Scientist: How does an antibody grip a surface where acidic side chains crowd around a few hydrophobic ones? The target is a glutaredoxin family protein from Actinomycetota: MDVVDDVVDTREPEIVMYGADWCGDCLRAKSFLNERDIAFAYVDLVAHPEFMAAVMDRNQGARRIPVIVFPDGSHLTEPSNIDLAAKLDEMADAPGSP

The starting antibody Fv, numbered sequentially along each chain, is: VH: EVQLQQSGADLVKPGASVKLSCTASGFTFTRYAMHWVKQRPEQGLEWIGRINPSNGNTKYDPKFQGKATITTDTSSNTAYLQLSSLTSEDTAVYYCASHKRPRNRGFPYWGQGTSVTVSS VL: DIQMTQSPASLSASVGETVTITCRASGNIGKELAWYQQKQGKSPQLLVYSASKLADGVPSRFSGSGSGTQYSLKINSLQPEDFGSYYCQHTLTLPYTFGGGTKLEIK

Computed backbone of the complex, before any changes:
Amino acid sequence: MDVVDDVVDTREPEIVMYGADWCGDCLRAKSFLNERDIAFAYVDLVAHPEFMAAVMDRNQGARRIPVIVFPDGSHLTEPSNIDLAAKLDEMADAPGSP
Amino acid sequence: EVQLQQSGADLVKPGASVKLSCTASGFTFTRYAMHWVKQRPEQGLEWIGRINPSNGNTKYDPKFQGKATITTDTSSNTAYLQLSSLTSEDTAVYYCASHKRPRNRGFPYWGQGTSVTVSS
Amino acid sequence: DIQMTQSPASLSASVGETVTITCRASGNIGKELAWYQQKQGKSPQLLVYSASKLADGVPSRFSGSGSGTQYSLKINSLQPEDFGSYYCQHTLTLPYTFGGGTKLEIK
Repeated sequence: MDVVDDVVDTREPEIVMYGADWCGDCLRAKSFLNERDIAFAYVDLVAHPEFMAAVMDRNQGARRIPVIVFPDGSHLTEPSNIDLAAKLDEMADAPGSP
Repeated sequence: EVQLQQSGADLVKPGASVKLSCTASGFTFTRYAMHWVKQRPEQGLEWIGRINPSNGNTKYDPKFQGKATITTDTSSNTAYLQLSSLTSEDTAVYYCASHKRPRNRGFPYWGQGTSVTVSS
Repeated sequence: DIQMTQSPASLSASVGETVTITCRASGNIGKELAWYQQKQGKSPQLLVYSASKLADGVPSRFSGSGSGTQYSLKINSLQPEDFGSYYCQHTLTLPYTFGGGTKLEIK
């Protein structure tokens, strides 16, 4: 059980996706990120309904999924693949980008 | 500087297999995606597939499923394209190309191409 | 799968002229489009990414534009070294298909 006591998450800030497996837009967004081998933490709201508050906080109380939170603290709600590509390009154009 | 050096030309018989190589230098190999592109004589470019060297994950255009197999050897910074059951339709120049992960906004780095000729 | 339709297939122009090559996507790809130049016997070279951004070292006489499903590559003041083939490629979702190409011949 809790034998991973010093597994410090030293990973760079990561993308977090809140979603559910029954949600078609969630599956599409997962597929888009996986096609690019982009790492993200997936929060399954069916298994972890306590995190629905995090979704609603970002959506002015609405239960819209997926919600994808980026390392800069911003989020996208129900993004299209074009929205995702644009956001990833924006982050890549930060300092040090080719 | 990123450089992609491909293996030399191959003349092969129908039904055989061939394995092309693309050796990268000038970057951390596992931070880049490696793509393969086909160009038949006097024809356009066709995307074959790509591999993420950090985990070995591959993706292919459906029309190359079963024809092409992409692998890497991270100890030698080399990507491979294996083509099986060769026919005359496989006669082409094959390019490796690369971009920094995670995003594909186009391929800034290209190998010089490897000519494969399939003849009896 | 998104298909890319490129036109014209071939084009002849004189040095100093301005030419435009177009590419149409079968579905909305936003800004996810790249342009390549390929000279006879050489590898393709990236000219434009994200529809309008010039790759490093590309002369400013090249420019890309467009969004949605319609894209253009413009070459101002055509130079002799600009002859060759040009390809668009979308980069939104797999497979990353190329346009059929445009062969540019300098008169």

Colleague: It has to accommodate the target's E35, D37, D89 and D93, alongside basic R36 and nonpolar F32 and I82. Every structure and binding change here is a computed prediction, unconfirmed by measurement.

Scientist: Take heavy N55L with light L92Q. Heavy N55 grazes target D37, while light L92 rests against N81 and I82 and hydrogen-bonds to R36 through its backbone.

Colleague: The pair is predicted to destabilize the complex greatly, leaving no reliable pose. Glutamine may suit the I82 surface poorly, though either swap could be responsible.

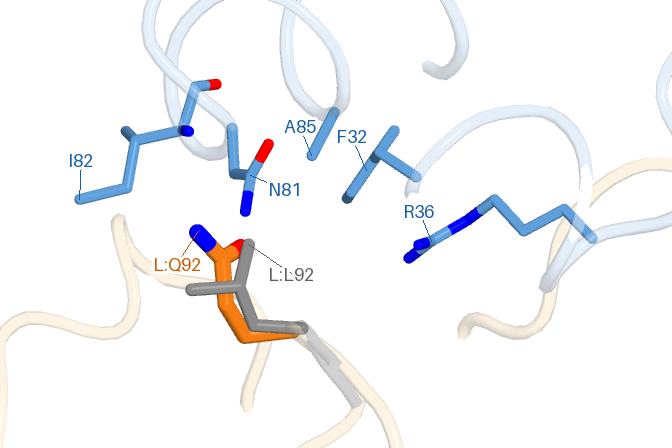
Light L92Q is laid onto the baseline pose near target R36, N81 and I82, with the old side chain gray, the new orange and target residues blue. The close-ups each come from a single predicted structure, whose polar contacts are dashed; the text counts only contacts that most of the models share.

Scientist: What about heavy R50Y and K100S? R50 forms a salt bridge with target D37 and a hydrogen bond to E35's backbone; K100 lies against P98.

Colleague: Strong destabilization is predicted, and the binding arrangement becomes uncertain. Removing two positive charges plausibly weakens attraction to this acidic surface.

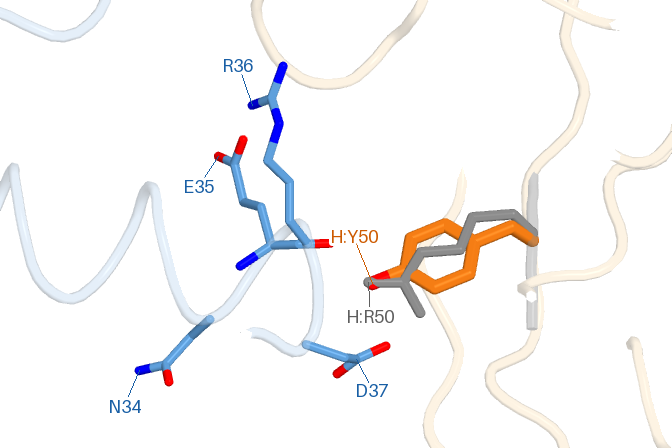
Heavy R50Y is overlaid on the baseline pose beside target E35 and D37.

Scientist: Suppose heavy R50Y comes with heavy R105G instead? R105 leans on target D89 and pairs with D93.

Colleague: That is predicted to destabilize the complex severely, with no trustworthy pose. Neither replacement can form a salt bridge, so both acidic patches probably lose a partner.

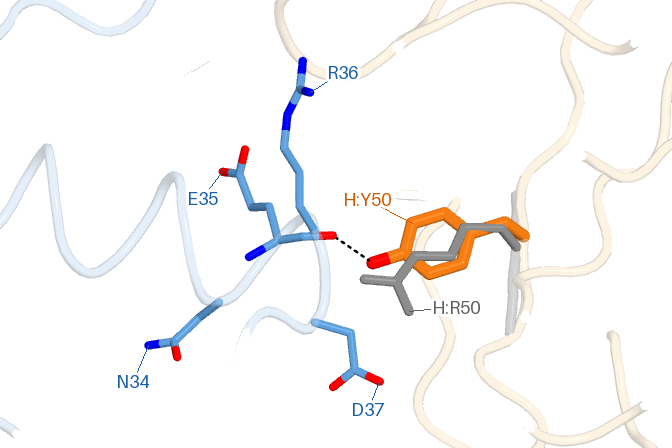
Heavy R50Y appears with target E35, R36 and D37.

Scientist: And heavy R50I with R105P, replacing those same partners of target D37 and D93?

Colleague: Again the prediction is major destabilization without a settled pose. Different shapes fare similarly, suggesting the missing charges matter, though proline may also distort the loop.

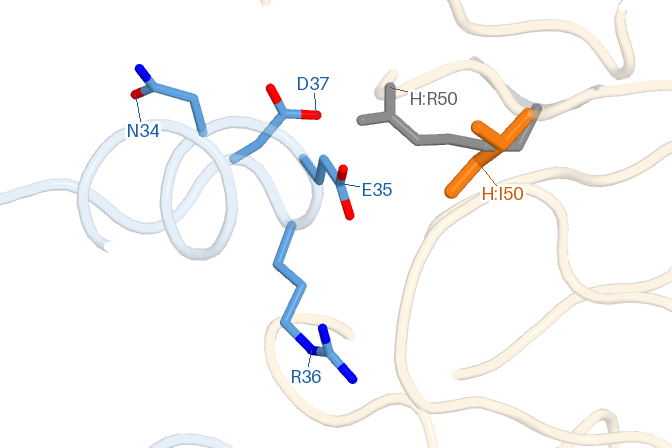
Heavy R50I is superimposed on the baseline pose near target E35 and D37.

Scientist: Consider light E32K and L94K. Light E32 touches target A85, close to like-charged D89. Light L94 lies against E35 and bonds to it through its backbone.

Colleague: Together they are predicted to destabilize the complex sharply. No dependable pose shows why, but positive charge alone seems insufficient. Lysine at light 32 could be repelled by target R36.

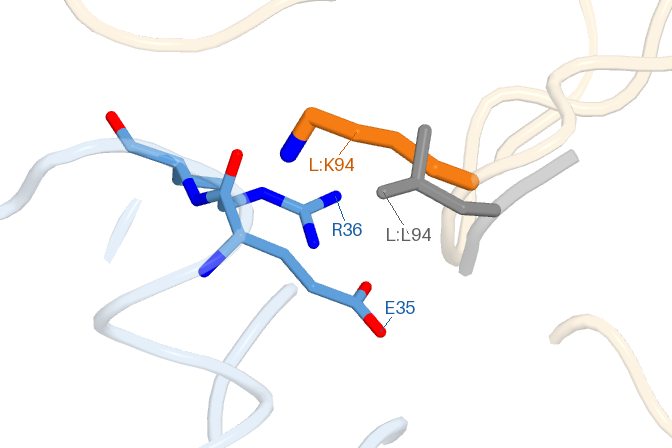
Light L94K is placed on the baseline pose beside target E35 and R36.

Scientist: How about heavy N52H and light G30L? Heavy N52 nestles against target D37 and hydrogen-bonds to it; light G30 just brushes I82.

Colleague: A large destabilization is expected, with the placement unresolved. Both replacements are bulkier, so crowding is one possibility.

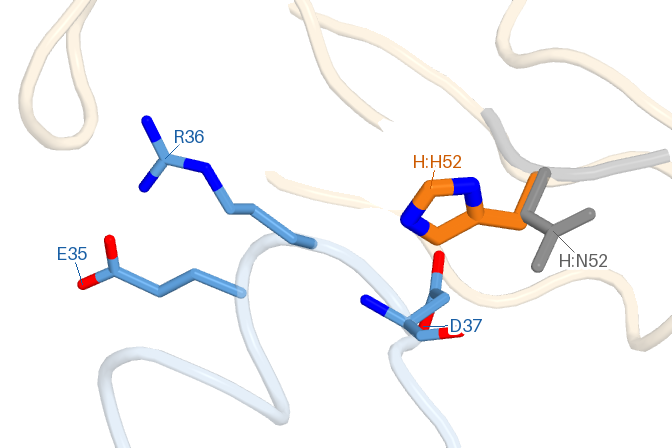
Heavy N52H is overlaid on the baseline pose near target D37.

Scientist: Then heavy P102L with light Y96D? Heavy P102 sits against target I38, and light Y96 scarcely reaches R36.

Colleague: This design is predicted to stabilize the complex and becomes the baseline. Heavy L102 still meets I38, while light D96 finds no lasting partner. The pose shifts, bringing heavy R101 against D37. Replacing proline may let the loop settle differently, but the swaps' contributions cannot be separated.

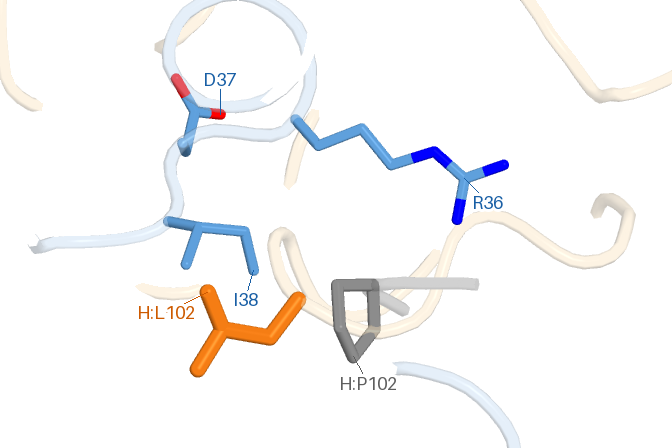
Heavy P102L is shown with target R36, D37 and I38.

Scientist: From there, heavy R50L and light E32D? Heavy R50 bonds to target E35's backbone. Light E32 now pairs with R36, still beside A85 and D89.

Colleague: The complex is predicted to be greatly destabilized, with no clear pose. Leucine's side chain cannot hydrogen-bond, and aspartate retains a negative charge near D89 with less reach; either might contribute.

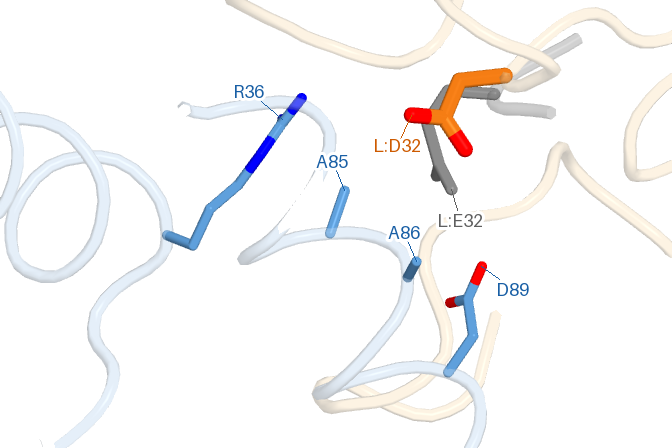
Light E32D is drawn with target R36, A85 and D89.

Scientist: What of heavy R105Y and light G30Q? Heavy R105 still contacts target D89 and D93, and light G30 skims I82.

Colleague: They are predicted to destabilize it heavily, and no convincing pose emerges. Like glycine and proline, tyrosine lacks the charge to pair with D93, a plausible common cause.

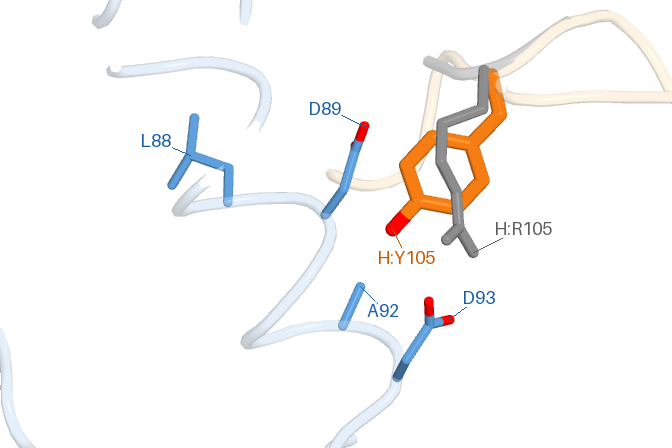
Heavy R105Y is laid onto the baseline pose near target D89 and D93.

Scientist: Take light L94P and D96Y. L94 keeps its packing and backbone bond with target E35; D96 has no consistent contact.

Colleague: Large stabilization is predicted, making this the baseline. Light P94 rests on E35 without the backbone bond, and the restored Y96 hydrogen-bonds to E35. Heavy R50 trades its bond to E35's backbone for a salt bridge with that residue. Heavy R103 gains a bond to S97 and heavy N104 meets R36, while heavy L102 leaves I38. Surrounding E35 with complementary partners probably helps, as may removing a nearby negative charge.

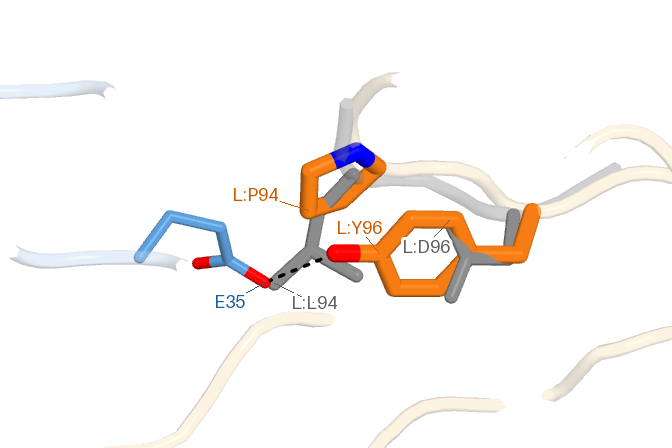
Light L94P and D96Y are shown with target E35.

Scientist: And heavy R50Y with light E32V? These positions currently form salt bridges with target E35 and R36, respectively.

Colleague: That combination is predicted to destabilize the complex greatly. Heavy Y50 bonds to E35's backbone, light V32 only grazes R36 and A85, and heavy R101 loses its salt bridge with D37. Leaving E35 and D37 without those positive partners may outweigh heavy R105's new pairing with D89.

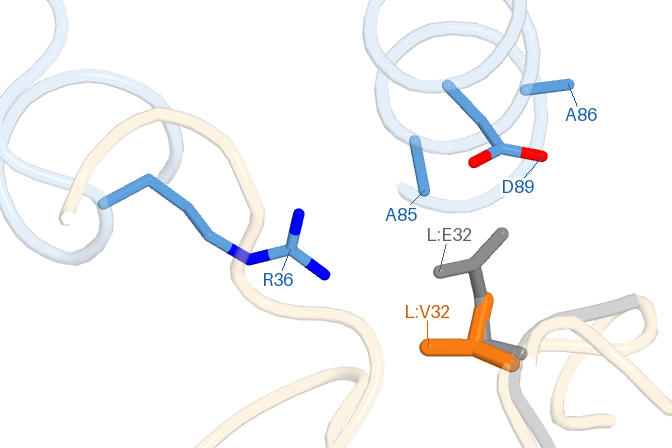
Light E32V appears beside target R36, A85 and D89.

Scientist: What about heavy R103I and light L92E? Heavy R103 hydrogen-bonds to target A92, S97 and P98, mostly at their backbones. Light L92 fits against F32, N81 and I82.

Colleague: Severe destabilization is predicted, with no credible pose. Burying a carboxylate against F32 and I82 is likely costly, though the heavy swap may contribute.

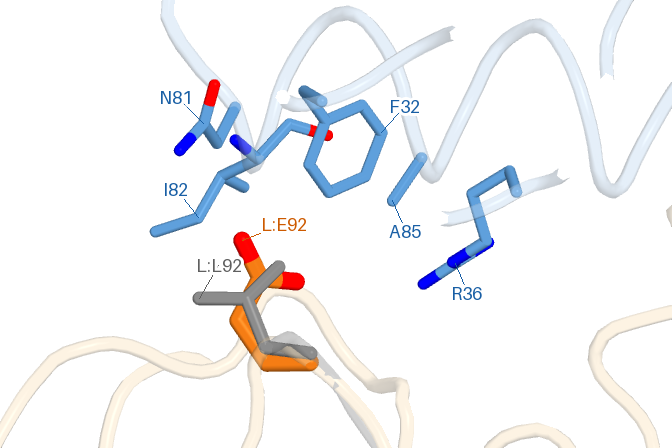
Light L92E is superimposed on the baseline pose among target F32, N81 and I82.

Scientist: Consider light I29V, E32P, T91V and Y96F. I29 brushes target I82, E32 pairs with R36, T91's backbone bonds to R36, and Y96 bonds to E35.

Colleague: The set is predicted to destabilize the complex substantially. Light V29 and V91 keep those contacts, but P32 retains only A85, and F96 hardly touches E35. Heavy R50's salt bridge moves from E35 to D37, and heavy R101 loses its own. Removing the tyrosine hydroxyl may unravel the E35 network, although it is not tested alone.

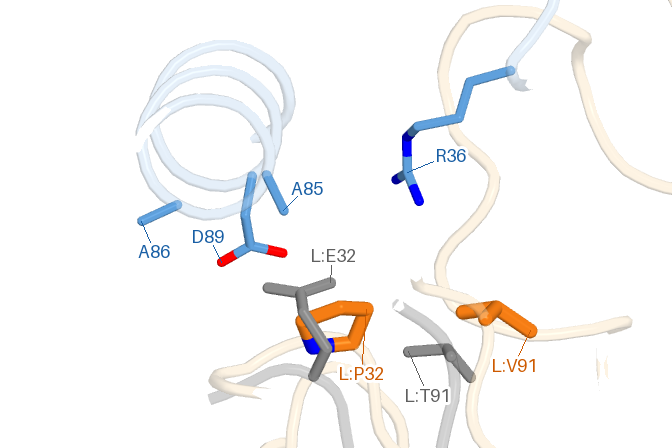
Light E32P and T91V are drawn with target R36, A85 and D89.

Scientist: How about heavy R101H, R103N and N104S with light L92V? Heavy R101 pairs with target D37, R103 bonds around S97, and N104 lies against R36. Light L92 covers F32, N81 and I82.

Colleague: These are predicted to destabilize the complex sharply, leaving its geometry undetermined. Mostly neutral histidine may serve D37 poorly, and valine may underfill leucine's place.

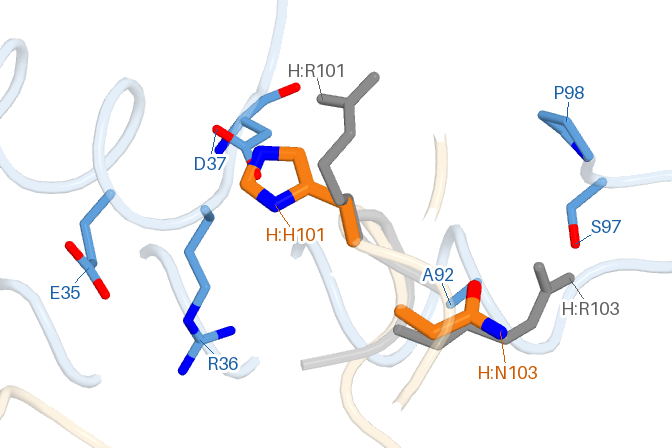
Heavy R103N and R101H are overlaid on the baseline pose near target D37, A92, S97 and P98.

Scientist: And heavy R101K and R103M with light E32S and T93I? The arginines engage target D37 and the stretch around S97. Light E32 pairs with R36 near D89, and light T93 touches F32.

Colleague: This design is predicted to stabilize the complex, so it becomes the baseline. Heavy K101 preserves the D37 salt bridge, and M103 rests on A92, giving up arginine's hydrogen bonds. Light I93 meets F32 as L92 leaves it, and S32 just brushes A85. Heavy S54 replaces N52 in hydrogen-bonding to D37, and heavy R105 gains a salt bridge with D89. Less repulsion near D89 and a more hydrophobic partner for F32 could outweigh the lost bonds, but no single swap can be credited.

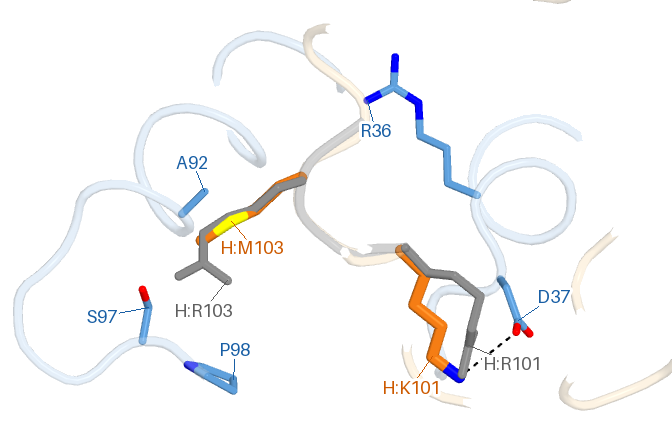
Heavy R103M and R101K are shown with target D37, A92, S97 and P98.

Scientist: Which design comes out best overall?

Colleague: That last one, predicted to stabilize the complex greatly relative to the start, with a confidently modelled interface. It carries heavy R101K, P102L and R103M, and light E32S, T93I and L94P: VH: EVQLQQSGADLVKPGASVKLSCTASGFTFTRYAMHWVKQRPEQGLEWIGRINPSNGNTKYDPKFQGKATITTDTSSNTAYLQLSSLTSEDTAVYYCASHKKLMNRGFPYWGQGTSVTVSS VL: DIQMTQSPASLSASVGETVTITCRASGNIGKSLAWYQQKQGKSPQLLVYSASKLADGVPSRFSGSGSGTQYSLKINSLQPEDFGSYYCQHTLIPPYTFGGGTKLEIK

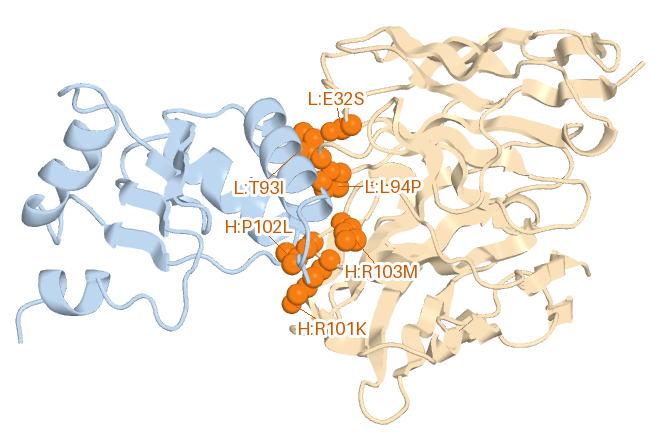
The final complex shows the target in pale blue, the binder in pale orange and side chains differing from the start as orange spheres.

Scientist: So what does this target want?

Colleague: The predictions favor well-placed positive charges: heavy R50 for target E35, lysine or arginine at heavy 101 for D37, and heavy R105 with light K53 for D89 and D93. They favor light P94 and Y96's hydroxyl around E35, and backbone bonds from light 91 and 92 to R36. Nonpolar side chains suit the rest: light L92 on I82, light I93 on F32 and heavy M103 on A92. Small, neutral serine is accommodated at light 32.

They argue against uncharged replacements at heavy 50 or 105, polar or smaller ones at light 92, and adding lysines indiscriminately. Because every design combines swaps, these preferences remain inferences.